# Reading a nanobody interface on a bacterial DUF309 protein

The starting design is a 118-residue nanobody modelled against a bacterial DUF309 domain-containing protein. Its CDR3 loop lies across the target's helices, while CDR2 meets the end of one helix and the loop that follows. Every structure and outcome here is computed, and none comes from measuring affinity.

Target sequence: MRLLLVNEKENISRLFHAGLGHYHSKNFFDAHEVWEELWSEYYLADRKFIQGLIQLSVSFVHLENGNVKGAKSLLKKCREKFESFSGIQRGINMKVLLESIEQVHTAYEAEDFPNDFDWDLVPVLE

Starting nanobody: QVQLVESGGGLVQPGGSLRLSCVASGFTISSYMTNWFRQAPGKEREFVAGVSKNGARIYYADSVKGRFTVSRDDAKNTVYLQMNSLKPEDTGVYYCKRSTALTDDDLWGQGTQVTVSS

In silico complex, binder last:
């Protein structure tokens, strides 16, 4: 029934954009919570992309909590998810995103990591 | 040990029915989205049907919509796939899958063979 499909699309969009709002405010825990709801309750064609956003957010949650191994592990996992995509995904430029993730990776591998991590390296999702 | 075990496959004539079971061990089935996939010889695994984590949403591939039904029994820790009006094109190994968002530790069962032939 097309009305049910319209309601589902509206809910998916609401959850996705709520996650973006949290992410852009650097509320990474809340971003992952909302995106995990989206991922686990809706079977999306691009579920690997949403999973990548969850993993990216949790990498920064781990970093905030001092879990260096968790931060590195999740950054690697999200990169693997995003590498399956190109062009514009849900309004996000994948080439720019992957370049930003490479900069985070370089910072994660620096000798002084995690000291004085530059939070301006957090990829902008646009 | 964390595992999924499928059962209920077999040989059936076109138009027949089968009921597959996917029993979870070592974890609670309703804590995850559970999906059915199938694989015909020489082809990649394809999505068949699934149930959302909270059980409120059920998804079907277009090729099985109206013929297959997914259900979940939380007390038995089991997901079912009722397959009606079976066609030769439904032949393949049927797998259930549990996915997690944070890890790459997707869990697959061993599969159960469904053969639809006269």
């Amino acid at each position: 029934m097309r009305l049910l499909l319209v309601n589902e699309k509206e809910n998916i969009s609401r959850l996705f954009h709520a996650g973006l709002g949290h992410y852009h405010s650097k509320n990474f825990f809340d971003a992952h919570e909302v995106w995990e709801e989206l991922w686990s309750e809706y079977y999306l064609a691009d579920r690997k992309f949403i999973q990548g956003l969850i993993q990216l957010s949790v990498s920064f949650v781990h970093l905030e909590n001092g879990n260096v191994k968790g931060a590195k592990s999740l950054l690697k996992k999200c990169r693997e998810k995003f590498e399956s995509f190109s062009g514009i995904q849900r309004g996000i430029n994948m080439k720019v995103l992957l370049e930003s993730i490479e900069q985070v990776h370089t910072a994660y591998e620096a000798e002084d990591f995690p000291n004085d991590f530059d939070w301006d390296l957090v990829p902008v999702l646009e | 040990q964390v595992q999924l075990v499928e059962s209920g496959g077999g040989l059936v004539q076109p138009g027949g029915s089968l009921r597959l079971s996917c029993v979870a061990s070592g974890f609670t089935i309703s804590s995850y989205m559970t999906n059915w996939f199938r694989q015909a010889p020489g082809k990649e695994r394809e999505f068949v049907a699934g149930v959302s984590k909270n059980g409120a949403r059920i998804y079907y591939a277009d090729s099985v919509k109206g013929r297959f039904t997914v259900s979940r029994d939380d007390a038995k820790n089991t997901v079912y796939l009722q397959m009606n009006s079976l066609k030769p094109e439904d032949t393949g190994v049927y797998y259930c899958k549990r996915s997690t968002a944070l890890t790459d530790d997707d869990l697959w069962g061993q599969g159960t063979q469904v053969t639809v032939s006269s």

Residues are numbered sequentially along each chain, without an antibody numbering scheme. Each variant is compared with the baseline, the best design up to that point.

## 1. Does tryptophan in place of Asn54, with asparagine in place of Leu102, leave binding unchanged?

No, predicted binding falls sharply, and no reliable pose emerges. In the baseline, the binder's Asn54 hydrogen-bonds to the target's Glu41, and its Leu102 rests against the target's Val58. Bulk at the polar contact or polarity at the greasy one could be responsible, but this variant cannot separate them.

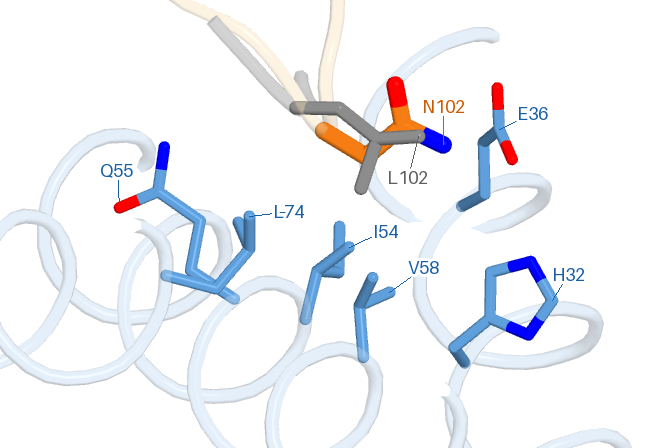
Asparagine in place of Leu102 near the target's Val58 and Leu74, with the old side chain gray, the new one orange and target residues blue. Only one of the repeated predictions is pictured each time, with dashes for its possible hydrogen bonds; only those that persist from model to model count as bonds in the text.

## 2. If the binder carried glutamate in place of Ser52, would it bind more strongly?

No, it is expected to bind far more weakly. Ser52, in CDR2, hydrogen-bonds to the target's Glu41, whereas the variant has no dependable placement. Replacing a small hydroxyl with a carboxylate probably sets two negative charges against each other.

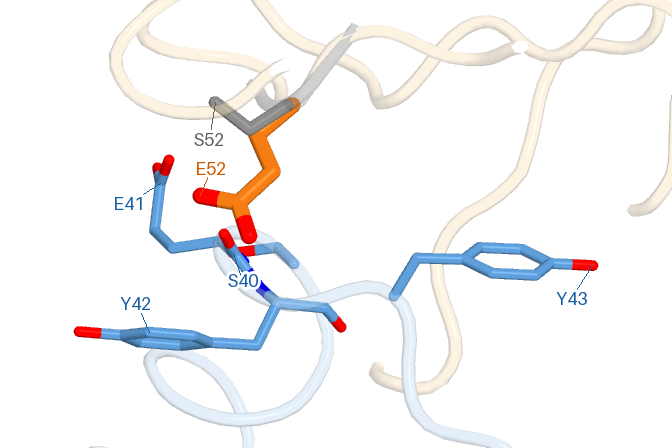
Glutamate in place of Ser52, laid onto the earlier pose beside the target's Ser40, Glu41, Tyr42 and Tyr43.

## 3. Does lysine in place of Ser99 compromise recognition of the target?

Yes, modelled recognition suffers badly. Ser99, in CDR3, sits against the target's Trp39, and with lysine the complex cannot be placed with confidence. A long, charged side chain may be hard to accommodate beside that ring.

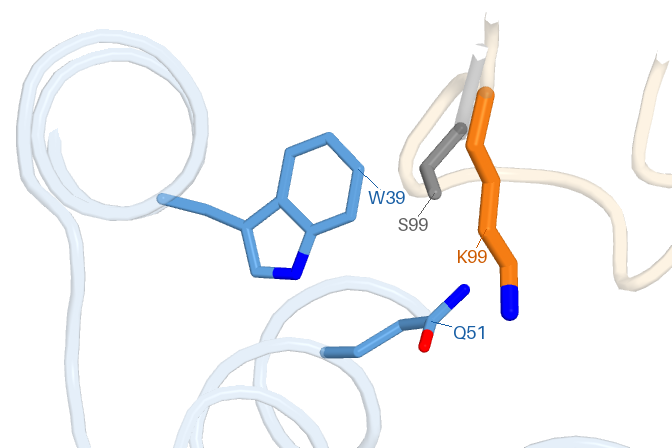
Lysine in place of Ser99, with the target's Trp39 and Gln51.

## 4. Do isoleucine in place of Ser99 and methionine in place of Ala101 raise affinity?

No, predicted affinity drops steeply, leaving no trustworthy pose. The binder's Ala101 normally nestles among the target's Glu36, Trp39 and Ile54, with its backbone bonded to Gln51 and Gln55. Both substitutions enlarge residues that touch Trp39, so crowding is plausible, though neither can be singled out.

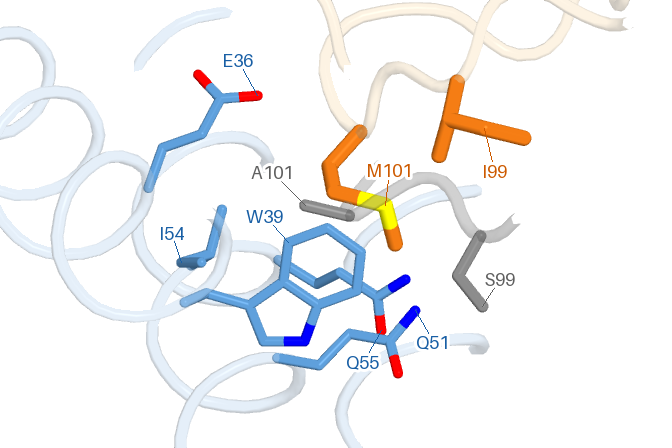
Isoleucine in place of Ser99 and methionine in place of Ala101, with the target's Glu36, Trp39, Gln51, Ile54 and Gln55.

## 5. Does tryptophan in place of Asp104 leave binding unchanged?

No, computed binding goes down a long way. Asp104, in CDR3, forms salt bridges with the target's Lys77 and Lys81, although it lies near the like-charged Glu80. Tryptophan gives these up to lean on the target's Leu74.

Elsewhere, the binder's Asn35, Tyr59 and Thr100 lose contacts with the target's Tyr43, Glu8 and Gln51, respectively. The large ring seems to suit this charged patch poorly and to shift the whole fit.

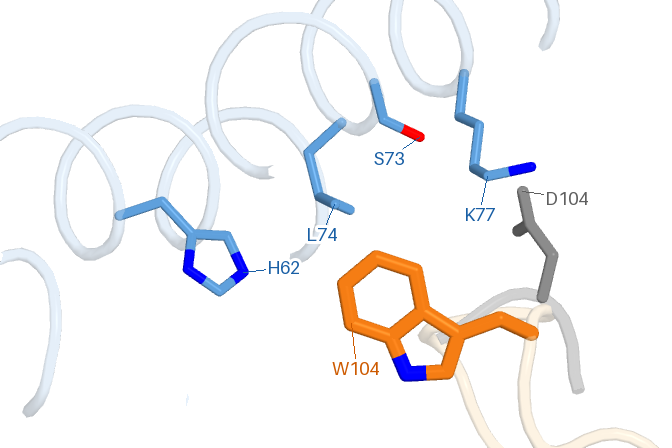
Tryptophan in place of Asp104 near the target's Leu74 and Lys77, with the old binder laid onto the new pose.

## 6. With aspartate in place of Met33, would binding get stronger?

No, the prediction is much weaker binding. Met33, in CDR1, packs against the target's Tyr43, while the aspartate variant finds no convincing pose. A short, charged group is probably a poor replacement for a flexible hydrophobic chain against an aromatic ring.

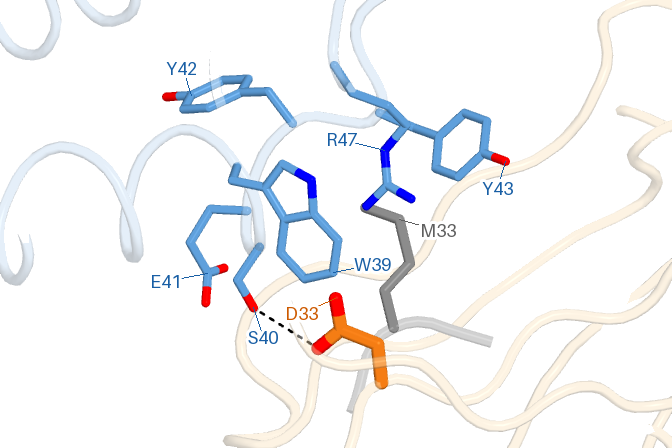
Aspartate in place of Met33, with target residues including Glu41, Tyr42 and Tyr43.

## 7. Does valine in place of Thr100 compromise recognition?

No, predicted recognition improves, and this variant becomes the baseline. Valine keeps threonine's branched shape, trading a hydroxyl for a methyl, and the backbone still bonds to the target's Gln51.

Nearby, the binder's Thr103 gains a backbone bond to Gln51 and its Asp104 packs against the target's Lys77, while its Tyr59 loses a bond to the Glu41 backbone. Since position 100's own contact is unchanged, the benefit may come from how CDR3 settles.

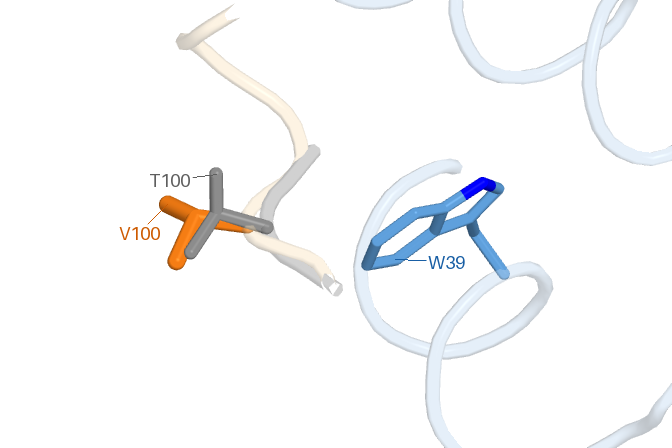
Valine in place of Thr100, with the target's Trp39.

## 8. Is serine in place of Ala101 a gain-of-affinity substitution?

No, predicted affinity stays about the same, so alanine remains. Serine hydrogen-bonds to the target's Glu36 where alanine only packed, and keeps the contacts with Trp39, Ile54, Gln51 and Gln55. The binder's Leu102 also reaches the target's Leu74. The new bond may merely repay the cost of taking a hydroxyl out of water.

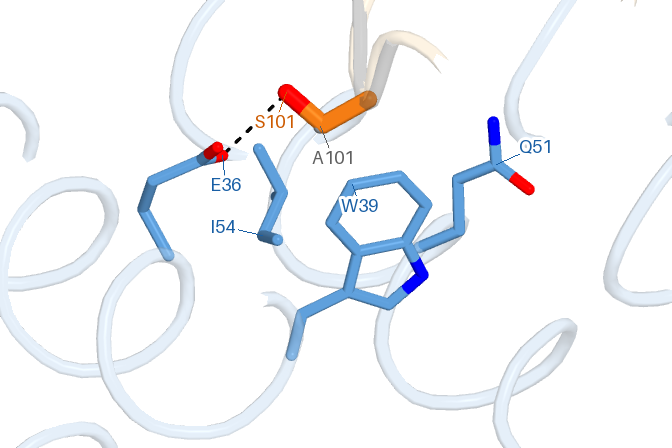
Serine in place of Ala101 among the target's Glu36, Trp39, Gln51 and Ile54.

## 9. Does leucine in place of Lys53 leave binding unchanged?

No, modelled binding declines sharply. Yet leucine at this CDR2 position keeps both the packing and the backbone-to-backbone bond with the target's Ser40.

The binder's Met33 trades the target's Tyr42 for Arg47, and its Tyr59 switches its bond from the backbone of Tyr43 to that of Glu41. These modest rearrangements do not clearly explain so large a loss.

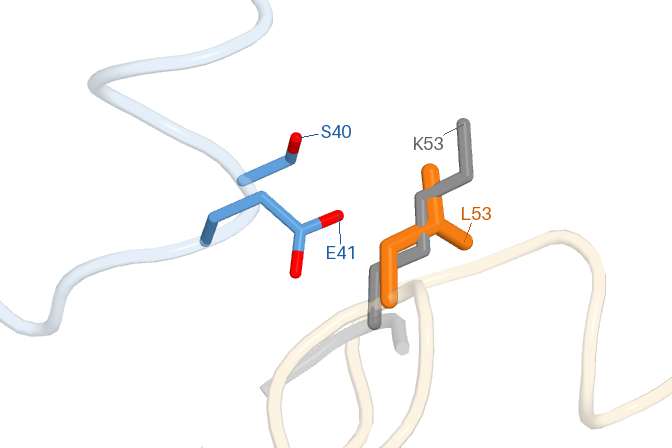
Leucine in place of Lys53 beside the target's Ser40 and Glu41.

## 10. With glutamate in place of Thr103 and histidine in place of Asp104, would binding get stronger?

Yes, it is predicted to strengthen, and both substitutions enter the baseline. Glu103 keeps the backbone bond to the target's Gln51 and adds another to Gln55. His104 gives up the salt bridge with the target's Lys81 but bonds to it through the backbone, stays against Lys77, and hydrogen-bonds to Glu80.

The binder's Leu102 also gains packing with the target's Leu74 and a backbone bond to Lys77. Relieving repulsion near Glu80 is a plausible benefit, but the credit belongs to the pair.

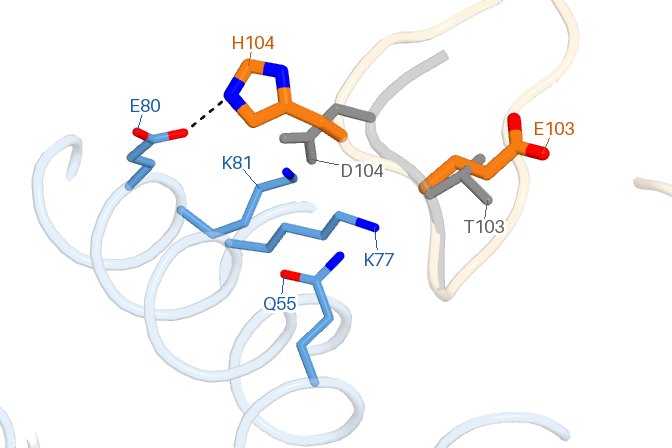
Glutamate in place of Thr103 and histidine in place of Asp104, with the target's Gln55, Lys77, Glu80 and Lys81.

## 11. Does histidine in place of Tyr59 compromise recognition?

No, computed recognition is essentially unaffected, and the baseline keeps tyrosine. Histidine at this CDR2 position preserves hydrogen bonds to the target's Glu8 and the Tyr43 backbone, and still lies against Tyr42 and Tyr43. It loses only the packing with Glu8, suggesting that a smaller polar ring can do the same job.

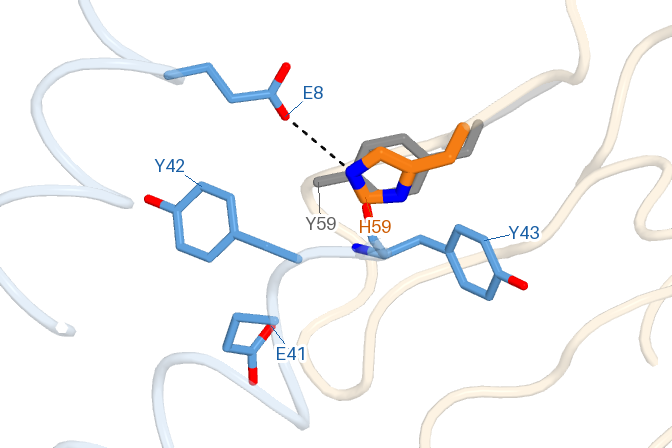
Histidine in place of Tyr59, with the target's Glu8, Glu41, Tyr42 and Tyr43.

## 12. Do alanine in place of Ser99 and leucine in place of Val100 raise affinity?

No, they greatly reduce predicted affinity. Where serine packed against the target's Trp39, alanine only grazes Trp39 and Arg47. Leu100 retains the backbone bond to the target's Gln51.

Farther off, the binder's Tyr59 loses its hold on the target's Glu8, and its Met33 moves from the target's Tyr42 to Ser40. Either substitution could be unsettling the fit, so shrinking position 99 is no clear remedy for crowding.

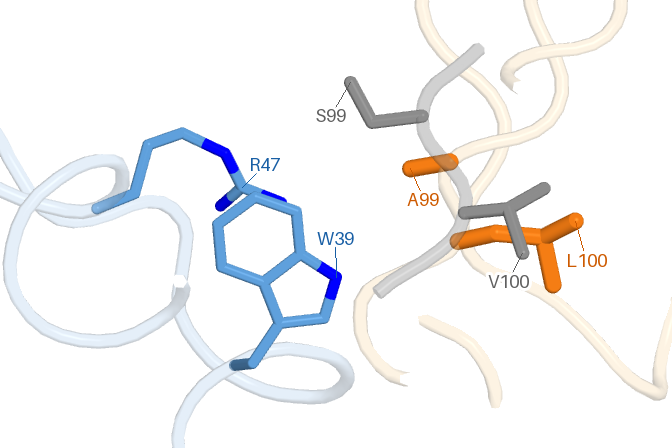
Alanine in place of Ser99 and leucine in place of Val100, with the target's Trp39 and Arg47.

## 13. Does arginine in place of His104 leave binding unchanged?

No, predicted binding goes up, making this the new baseline. Arginine turns the hydrogen bond with the target's Glu80 into a salt bridge and packs against that residue too, keeping the contacts with Lys77 and Lys81. Its reach and positive charge appear to suit Glu80 despite the neighbouring lysines.

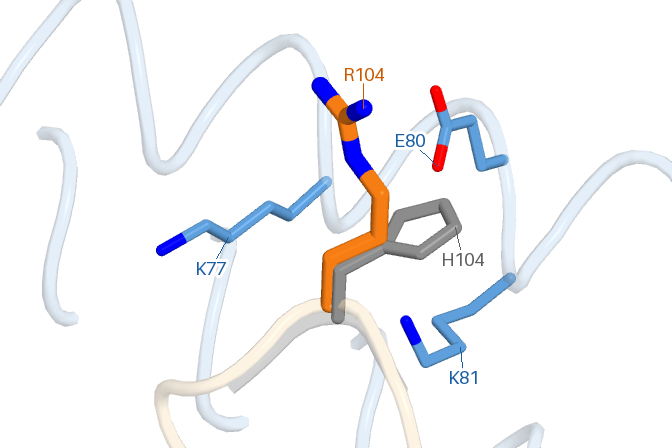
Arginine in place of His104, with the target's Lys77, Glu80 and Lys81.

## 14. With isoleucine in place of Arg57 and lysine in place of Ser99, would binding get stronger?

No, it is expected to weaken greatly, with no credible pose. Arg57, in CDR2, packs against and hydrogen-bonds to the target's Tyr42, a bond that isoleucine's side chain cannot make. However, lysine at position 99, beside the target's Trp39, was already damaging alone, so isoleucine's own effect is unknown.

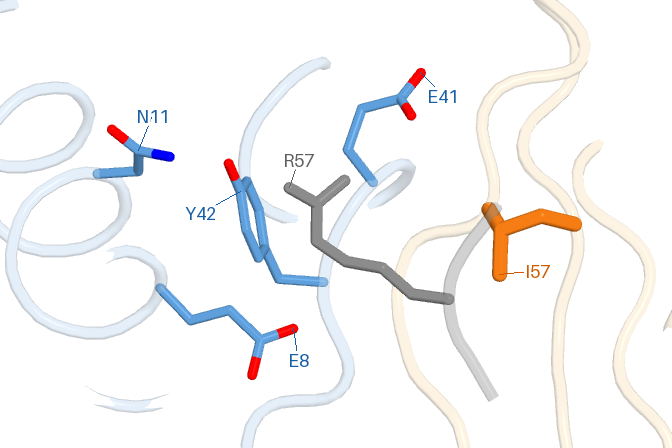
Isoleucine in place of Arg57, with the target's Glu8, Asn11, Glu41 and Tyr42.

## 15. Do phenylalanine in place of Tyr59 and proline in place of Leu102 compromise recognition?

Yes, predicted recognition is severely compromised, and the pose becomes uncertain. Phenylalanine lacks the polar group with which tyrosine or histidine can bond to the target's Glu8. Proline constrains the CDR3 backbone and removes the leucine that covers the target's Val58 and Leu74. Either change could explain the loss.

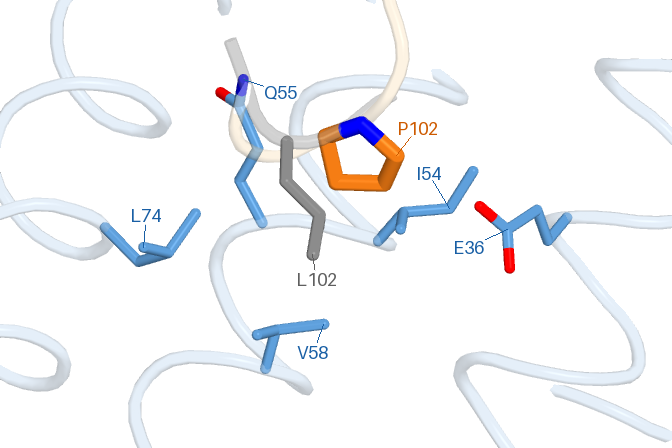
Proline in place of Leu102, with target residues including Gln55, Val58 and Leu74.

## What this target wants from a binder

The best design is variant 13, carrying Val100, Glu103 and Arg104. Its predicted binding is far better than that of the starting design, and its interface is modelled with confidence.

Final nanobody: QVQLVESGGGLVQPGGSLRLSCVASGFTISSYMTNWFRQAPGKEREFVAGVSKNGARIYYADSVKGRFTVSRDDAKNTVYLQMNSLKPEDTGVYYCKRSVALERDDLWGQGTQVTVSS

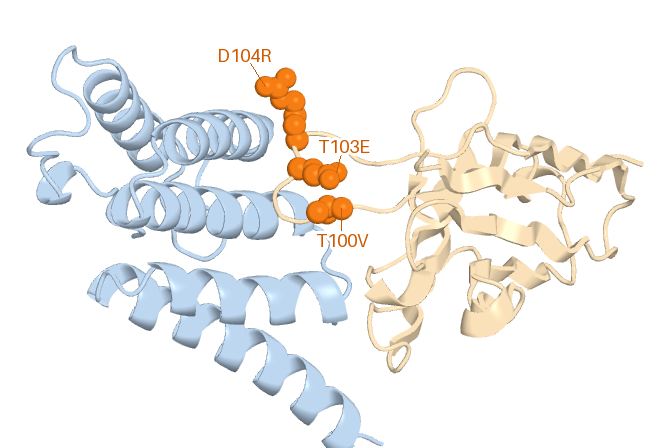
The final complex, with the target pale blue, the binder pale orange and side chains that differ from the start as orange spheres.

Along the helices, the predictions favor a CDR3 whose backbone bonds to the target's Gln51, Gln55, Lys77 and Lys81. The preferred side chains are serine at 99 against Trp39, valine at 100, a small alanine or serine at 101, and leucine at 102 over Val58 and Leu74. Arginine at 104 pairs with Glu80, while glutamate at 103 is supported only as part of a double substitution.

Around the target's Glu41, Tyr42 and Tyr43, they favor keeping the binder's hydrogen-bonding Ser52, Asn54 and Arg57, along with Lys53 and a polar ring at 59. The binder's Met33, Asn35 and Phe47 supply packing against Tyr43.

The clearest things to avoid, on these predictions, are acidic residues at binder positions 33 and 52, leucine at 53, lysine at 99 and tryptophan at 104. Extra bulk at 54, 100 or 101 and loss of Leu102 also look risky, although those changes appear only alongside others.